# A nanobody on the strands and loops of a YVTN β-propeller protein

The surface covered by this nanobody is a patch of β-strands and adjoining loops, where hydrophobic side chains lie among polar and acidic ones. It belongs to a YVTN family β-propeller domain-containing protein from an Acidobacteriota bacterium, and the sequence shown may be just one domain.

Target: MKRNFTMCTALLSLFSITTLAARPSGYHIIKKVTVPGTGGWDYVTVDEAGRRVYITHATQVEVLDADTFELVGTIPNTPGAHGVAIVPEFGRGFATAGKSDYVIIFGLKTLKTLSEVKVGKKPDAIIYDPATKHVFAMNGDSDSTTVINAADGKLAGTIDLGGEPELYQP

Starting nanobody: EVQLVESGGGLVQAGGSLRLSCAASGSTFPIPIMGWYRQAPGKQRVVVASILSVLIPVYSNSVKGRFTISRDNAKNTVYLQMNSLKPEDTAVYYCWLLDSDEKFYWGQGTQVTVSS

Here is the predicted structure of the unmutated complex.
Amino acid sequence: MKRNFTMCTALLSLFSITTLAARPSGYHIIKKVTVPGTGGWDYVTVDEAGRRVYITHATQVEVLDADTFELVGTIPNTPGAHGVAIVPEFGRGFATAGKSDYVIIFGLKTLKTLSEVKVGKKPDAIIYDPATKHVFAMNGDSDSTTVINAADGKLAGTIDLGGEPELYQP
Amino acid sequence: EVQLVESGGGLVQAGGSLRLSCAASGSTFPIPIMGWYRQAPGKQRVVVASILSVLIPVYSNSVKGRFTISRDNAKNTVYLQMNSLKPEDTAVYYCWLLDSDEKFYWGQGTQVTVSS
Repeated sequence: MKRNFTMCTALLSLFSITTLAARPSGYHIIKKVTVPGTGGWDYVTVDEAGRRVYITHATQVEVLDADTFELVGTIPNTPGAHGVAIVPEFGRGFATAGKSDYVIIFGLKTLKTLSEVKVGKKPDAIIYDPATKHVFAMNGDSDSTTVINAADGKLAGTIDLGGEPELYQP
Repeated sequence: EVQLVESGGGLVQAGGSLRLSCAASGSTFPIPIMGWYRQAPGKQRVVVASILSVLIPVYSNSVKGRFTISRDNAKNTVYLQMNSLKPEDTAVYYCWLLDSDEKFYWGQGTQVTVSS
């Protein structure tokens, strides 16, 4: 009975080494999609539940179907577009316009601009927190964070690093 | 009522470290953003660090690379790990938060003194 124990140890060693070493890269291109226009590209944001891809491109956000990659629309007037935050529970999207210092709020269903919120200088990354229902825009050239209420699209406050906290009341 | 209680301040030699803590009570959950500001004698208050509820930190340039902010959402507590302390870091340190009703609160502060 003790003689068979050595063969089980050898089998475990072969399993571990052979399995890990044998895997080649399986990554390959399955599709190339041409998106029209000129200028700089920055962010890609995927809305898995809504089956959309948002691509920030120069002065607009291009919106593709996530399954077909066909263009379903654009969000205009986003000069220096960087980030997109998708808020399905309120039917809103939020895009940073880094060259105009705005956040553009658009309807997810219509892709039309609902409002524009003035923020700090060169808004870049934008993040939605579903637990707090707030959107945070990171303003790179003013070292600040703008807080937006996702439910009504109103400015909630600005946090300036190296400055005093702002108290903002509607 | 929201209350903020800071702790962990004290006297330390240059190059040393301190860890500040601040526990919040009375806020409606969750808290969108918490942070720290400081006020040196005769100077204006300046925000040194903030941290989002999604645990993304932001730092002022004066502390970047030396200070680390973190938070425990279960305890509504924010921390500031301060390494490589310099005499210019001498200040009263205040924690602050923006609550879910978009009201801003700050604590009574804790003294940090960095001797050369």

Residues are numbered sequentially along each chain, not by an antibody scheme. All structures and binding changes came from a model's prediction of each variant's interface, and none was measured.

At the start, the binder's CDR1 lay near target Thr132 and His134, CDR2 near Asp129 and Phe136, and CDR3 across Val147 and Ile159, while the framework met the loop around Leu161. Each design was made from, and compared with, the best so far, called the working design.

## 1. Asp99→Thr

Binder Asp99, in CDR3, had no consistent contact with the target. With threonine there, predicted affinity fell. The new residue found no partner either, so the contacts do not explain the loss.

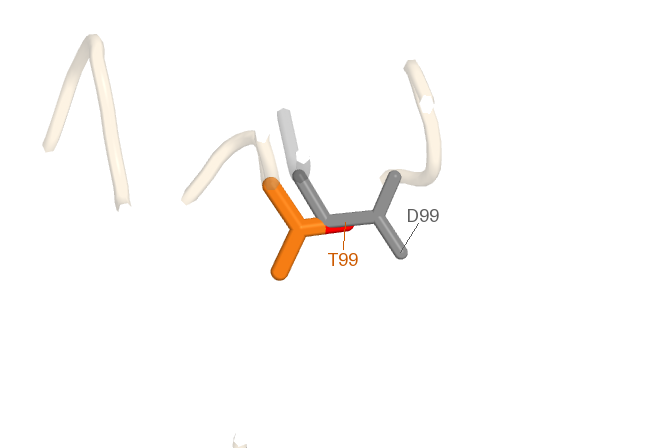
Asp99→Thr, with no target residue near enough to draw; close-ups show the old side chain in gray, the new in orange and target residues in blue. The close-ups each come from a single predicted structure, whose polar contacts are dashed; the text goes by what most predictions agree on, which may be fewer bonds.

## 2. Ser100→Asp

Next along CDR3, Ser100 only grazed target His134. The aspartate variant looked like a far worse binder in the model, which could not place it reliably. The added charge may have been unwelcome, but there were no dependable contacts to check this against.

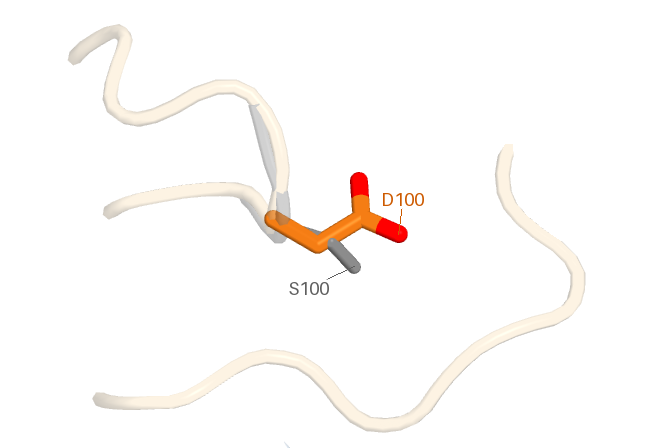
Ser100→Asp, with no target residue within drawing range.

## 3. Ile33→Ala

In CDR1, Ile33 made marginal contact with target Ile159. The alanine form was predicted to grip more tightly and became the working design. Alanine also just brushed Ile159, but CDR2 gained contacts: binder Leu52 reached target Thr145, and Val54 reached Ile127. Removing the β-branched side chain may have let the neighboring loop settle.

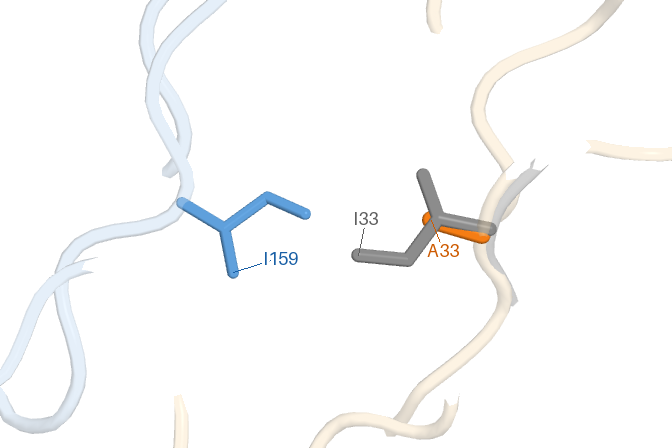
Ile33→Ala beside target Ile159.

## 4. Pro32→Leu

Pro32 of CDR1 rested on target Thr132, His134 and Phe136. Given leucine, the binder was expected to bind no differently, and the replacement was set aside. Leucine kept the same partners. Elsewhere, gains and losses apparently canceled: the framework picked up contacts with target Glu164 and Pro165 but lost a backbone hydrogen bond to Gly163, and the CDRs let go of Ala131 and Val147.

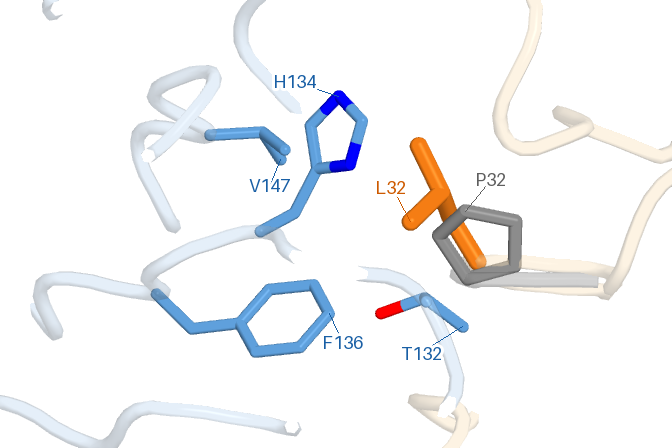
Pro32→Leu with target Thr132, His134, Phe136 and Val147.

## 5. Pro32→Leu + Leu52→Pro + Glu102→Tyr

Pro32 sat as before, and Leu52 of CDR2 touched target Phe136 and Thr145. Glu102 of CDR3 lay against Ala156 and hydrogen-bonded to His134 and Asn149. Together the replacements shifted predicted binding favorably, and all were carried forward.

Leu32 extended to target Val147, while Pro52 retained only Phe136. Tyr102 kept a hydrogen bond to His134 and laid its ring against His134, Ala156, Leu167 and Gln169. Framework Tyr37 also gained a hydrogen bond to the backbone of target Glu164. Since Pro32→Leu alone had been neutral, the gain presumably needed at least one of the other replacements, but their shares cannot be separated.

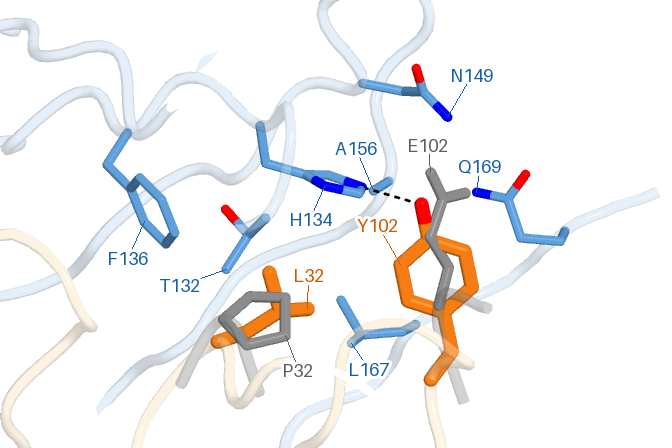
Glu102→Tyr and Pro32→Leu with target Thr132, His134, Phe136, Asn149, Ala156, Leu167 and Gln169.

## 6. Val54→Ile

Val54 of CDR2 nestled against target Ile127, Asp129 and Phe136. Carrying isoleucine, the binder was predicted to bind less readily. Ile54 traded Asp129 for Met138, while binder Leu32 lost Phe136 and Ile56 lost Ile127. The extra carbon seems to have nudged its neighbors out of a snug fit.

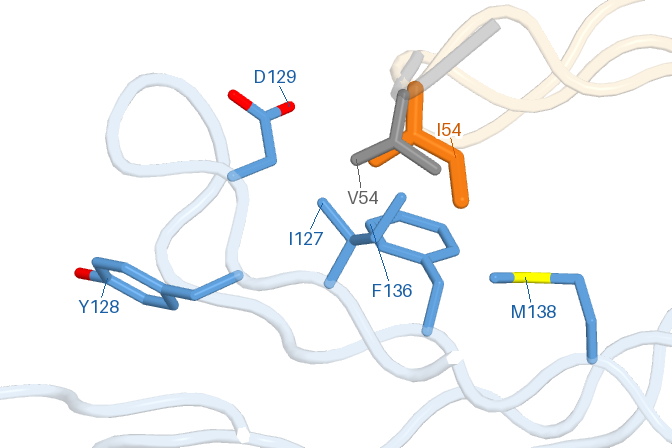
Val54→Ile among target Ile127, Tyr128, Asp129, Phe136 and Met138.

## 7. Tyr102→Trp

Tyr102 combined a hydrogen bond to target His134 with ring contacts extending to Gln169. Changing it to tryptophan lowered the computed affinity. The indole left His134 for Val147, Ala156, Gly157, Pro165 and Leu167. Binder Leu98 lost Leu167, and Tyr37 lost its hydrogen bond. The new nonpolar contacts apparently did not repay these losses.

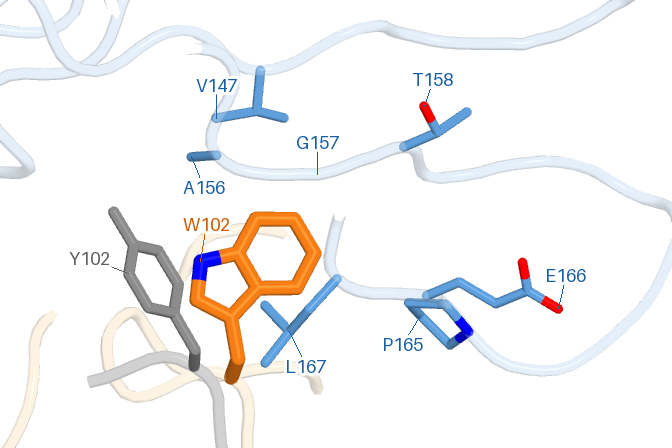
Tyr102→Trp near target Val147, Ala156, Gly157, Pro165 and Leu167.

## 8. Pro30→Val + Leu98→Val + Tyr102→Arg

Pro30 of CDR1 touched target Ala131 and Thr132, Leu98 of CDR3 touched Ile159 and Leu167, and Tyr102 held His134. This variant looked far weaker in the prediction and had no trustworthy bound arrangement. Shortening a hydrophobic side chain and putting a charge nearby could both be costly, but no single replacement can be blamed.

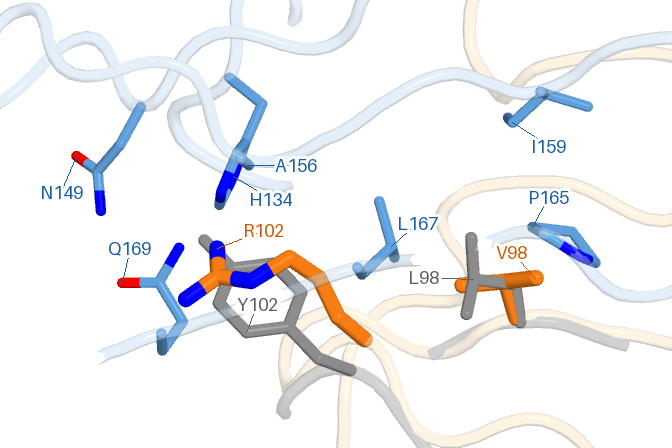
Tyr102→Arg and Leu98→Val, laid onto the earlier design's pose, with target His134, Asn149, Ala156, Ile159, Pro165, Leu167 and Gln169.

## 9. Tyr102→Phe

This replacement removed only the hydroxyl of Tyr102, the residue hydrogen-bonded to target His134. The phenylalanine form held the target less tightly in the model. Like tryptophan, its ring moved to Val147, Ala156 and Gly157, and binder Leu98 again lost Leu167. The hydroxyl therefore probably tethered the ring beside His134.

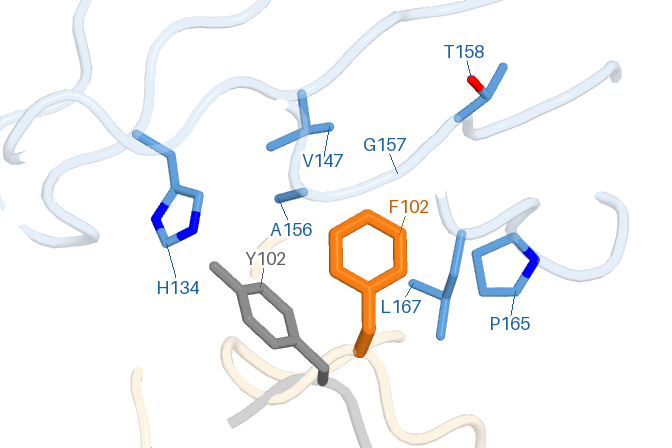
Tyr102→Phe with target His134, Val147, Ala156, Gly157 and Leu167.

## 10. Leu98→Trp

Leu98 bridged target Ile159 and Leu167. With tryptophan in its place, the binder was expected to bind better, and this became the working design. The indole kept both partners and spread over Val147, Ala156, Gly157 and Pro165.

This was much the same patch that rings at position 102 had drifted toward. Covering it from position 98 probably buried nonpolar surface without sacrificing the polar anchor: Tyr102 gave up Leu167 but now hydrogen-bonded to both His134 and Asn149.

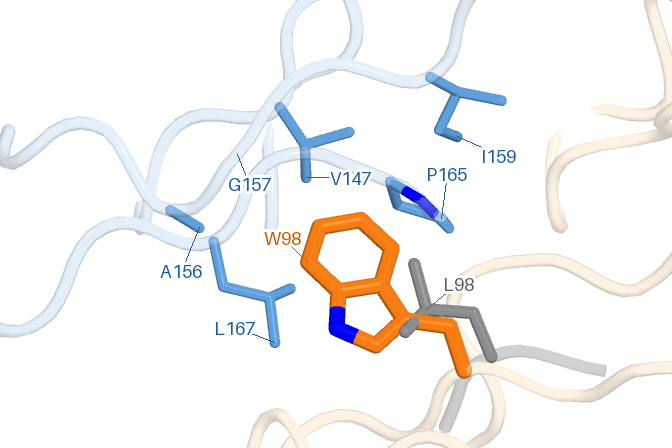
Leu98→Trp with target Val147, Ala156, Gly157, Ile159, Pro165 and Leu167.

## 11. Ser53→Ile + Tyr102→Pro + Phe104→Ile

Ser53 of CDR2 hydrogen-bonded to target Asp129, and Tyr102 to His134 and Asn149. Phe104 of CDR3 leaned on Glu164 and Pro165. Placed in the working design, these replacements shifted predicted binding sharply for the worse.

Ile53 lay against Asp129 and Phe136, Pro102 reached only Leu167, and Ile104 met Pro165 and Leu167. Losing the hydrogen bonds of both 53 and 102 is a plausible cause, though the effects were not separated.

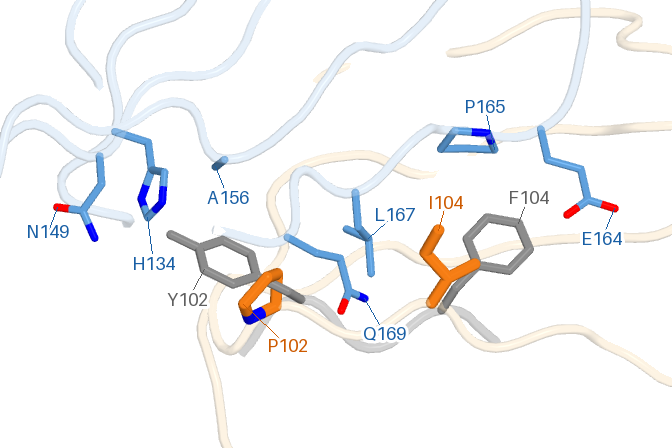
Tyr102→Pro and Phe104→Ile with target His134, Asn149, Glu164, Pro165 and Leu167.

## 12. Leu32→Ala

Leu32 now rested on target Thr132 and His134. Cut back to alanine, it left a binder predicted to bind far less readily. Ala32 merely skimmed those residues and Phe136, and a new contact between binder Ser100 and target Thr132 did not compensate. A methyl group was presumably too small for a space that proline or leucine could fill.

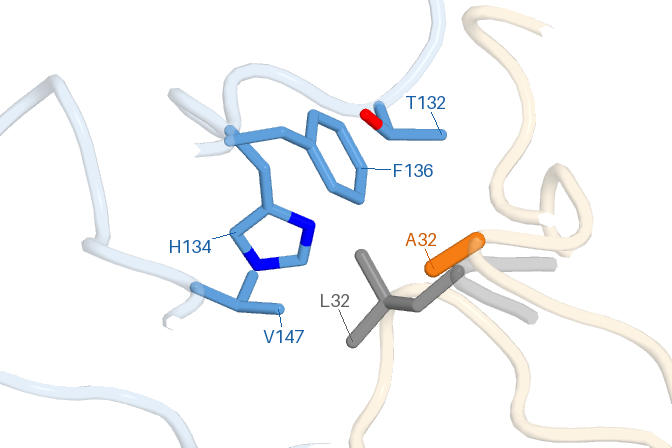
Leu32→Ala with target Thr132, His134, Phe136 and Val147.

## 13. Tyr102→Trp

Tyr102, bonded to target His134 and Asn149, was again replaced by tryptophan, now alongside Trp98. Predicted affinity dropped steeply. Trp102 abandoned both polar partners for the hydrophobic patch, while Trp98 lost Val147, Ala156 and Gly157. The indoles apparently competed for one surface, which would explain the heavier penalty than in design 7.

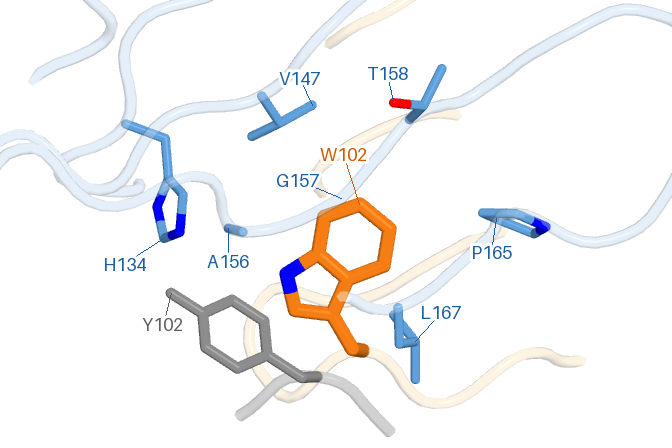
Tyr102→Trp with target His134, Val147, Ala156, Gly157, Pro165 and Leu167.

## 14. Ala33→Leu

Ala33 by now sat against target Ile159. The leucine variant looked neither better nor worse in the model, so alanine stayed. Leu33 added Phe136, and binder Leu32 and Pro52 gained Phe136 and Met138 respectively, while Pro30 lost Ala131. Bulk was thus tolerated here. The original isoleucine's drawback may have been its shape, or the different neighbors it had then.

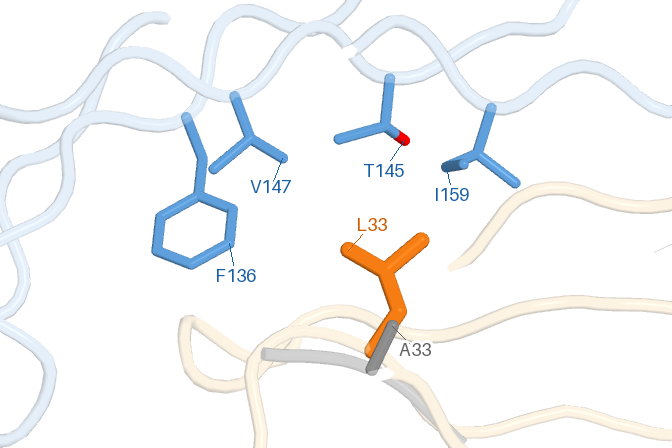
Ala33→Leu with target Phe136, Thr145, Val147 and Ile159.

## 15. Ile56→Val

Ile56 of CDR2 touched target Met138. The valine form was predicted to grip about as tightly and was not adopted. Valine still reached Met138, suggesting that isoleucine's extra carbon contributed little.

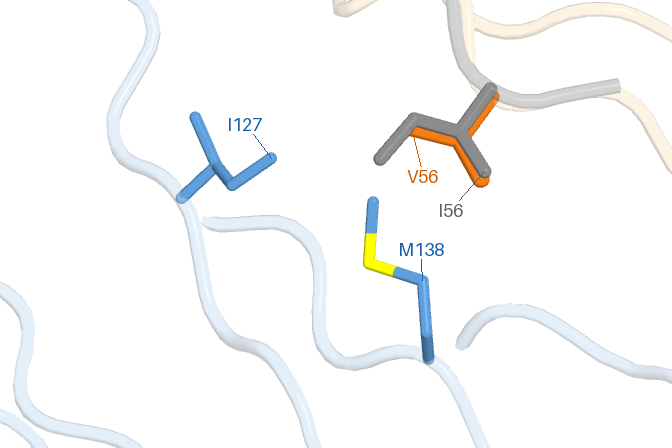
Ile56→Val beside target Ile127 and Met138.

## 16. Ser53→Pro

Here Ser53, the hydrogen-bond partner of target Asp129, was changed alone. Given proline, the binder was expected to bind worse. Pro53 touched Asp129 and Phe136 but had neither a hydroxyl nor a backbone NH to offer the carboxylate. As with isoleucine in design 11, nonpolar contact seemed a poor substitute, though proline may also have strained the loop.

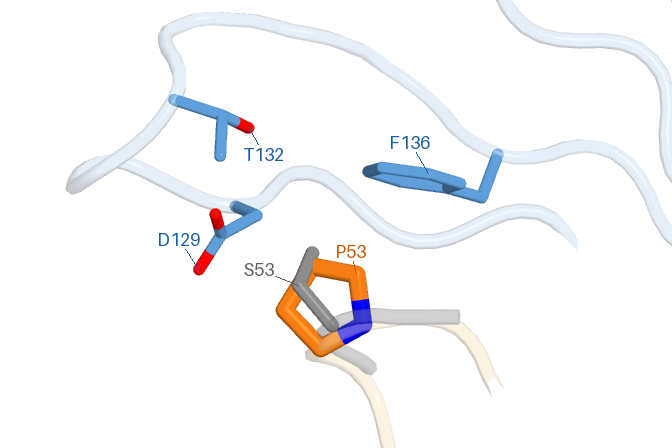
Ser53→Pro with target Asp129, Thr132 and Phe136.

## 17. Pro52→Gly + Ile56→Val + Phe104→Leu

Pro52 lay on target Phe136, Ile56 on Met138, and Phe104 on Glu164 and Pro165. The combination moved computed binding unfavorably. Gly52 only grazed Phe136 and Ile159, Leu104 scarcely reached Leu167, and framework Val47 lost target Leu161. Val56 kept Met138 and had been neutral alone, so the loss probably came from thinner packing at 52, 104 or both.

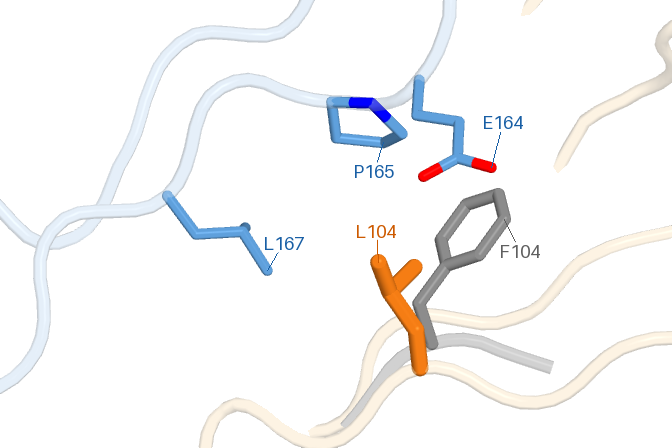
Phe104→Leu near target Glu164, Pro165 and Leu167.

## 18. Leu32→Gln

Leu32, against target Thr132 and His134, was exchanged for a polar residue of similar size. With glutamine, the binder was predicted to bind less readily. Gln32 kept both partners, added Phe136 and even hydrogen-bonded to His134, so the contacts alone do not explain the decline. Burying the amide may have cost more than its bond returned.

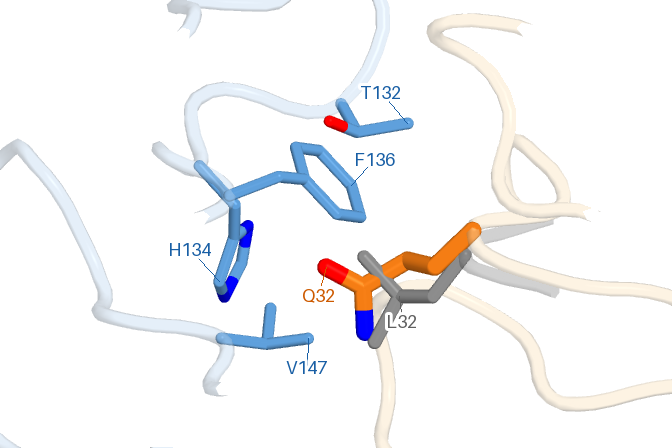
Leu32→Gln with target Thr132, His134, Phe136 and Val147.

## What this target wants

The best overall was design 10, which carried Pro32→Leu + Ile33→Ala + Leu52→Pro + Leu98→Trp + Glu102→Tyr. It was predicted to bind far better than the starting nanobody, with a confidently modelled interface.

Final nanobody: EVQLVESGGGLVQAGGSLRLSCAASGSTFPILAMGWYRQAPGKQRVVVASIPSVLIPVYSNSVKGRFTISRDNAKNTVYLQMNSLKPEDTAVYYCWLWDSDYKFYWGQGTQVTVSS

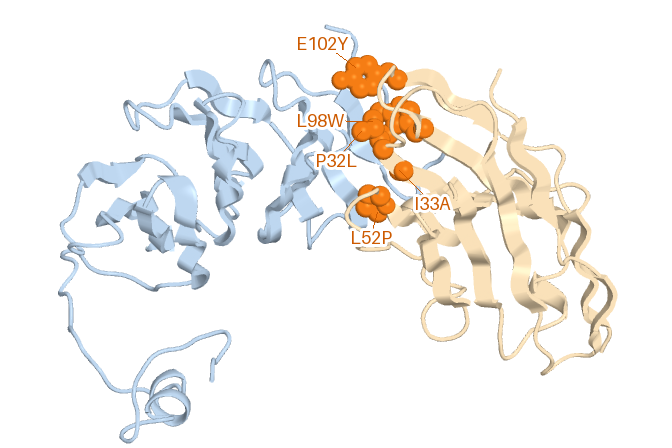
The final complex, with the target in pale blue, the binder in pale orange and side chains that differ from the start as orange spheres.

The predictions favor a division of labor in CDR3. Tryptophan at binder position 98 covers the target patch of Val147, Ala156, Gly157, Ile159, Pro165 and Leu167, while tyrosine at 102 hydrogen-bonds to His134 and Asn149. In CDR2, they favor serine at 53 to bond with target Asp129, and compact valine at 54 against Ile127 and Phe136. In CDR1, position 32 wants a medium-sized nonpolar side chain, leucine or proline, against target Thr132 and His134.

Binder position 33 accepted alanine or leucine, and 56 isoleucine or valine. Pro30, Pro52 and Phe104 also contact the target but were changed only in combinations, so their individual needs remain uncertain. Framework Tyr37 and Val47 and CDR2 Val58, which line the target's loop from Leu161 to Glu164, were never varied.

The predictions argue against giving up the hydrogen bonds at 53 or 102, especially for a second indole that competes with Trp98. They also disfavor alanine or glutamine at 32, isoleucine at 33 or 54, and, despite little direct contact at those positions, threonine at 99 or aspartate at 100.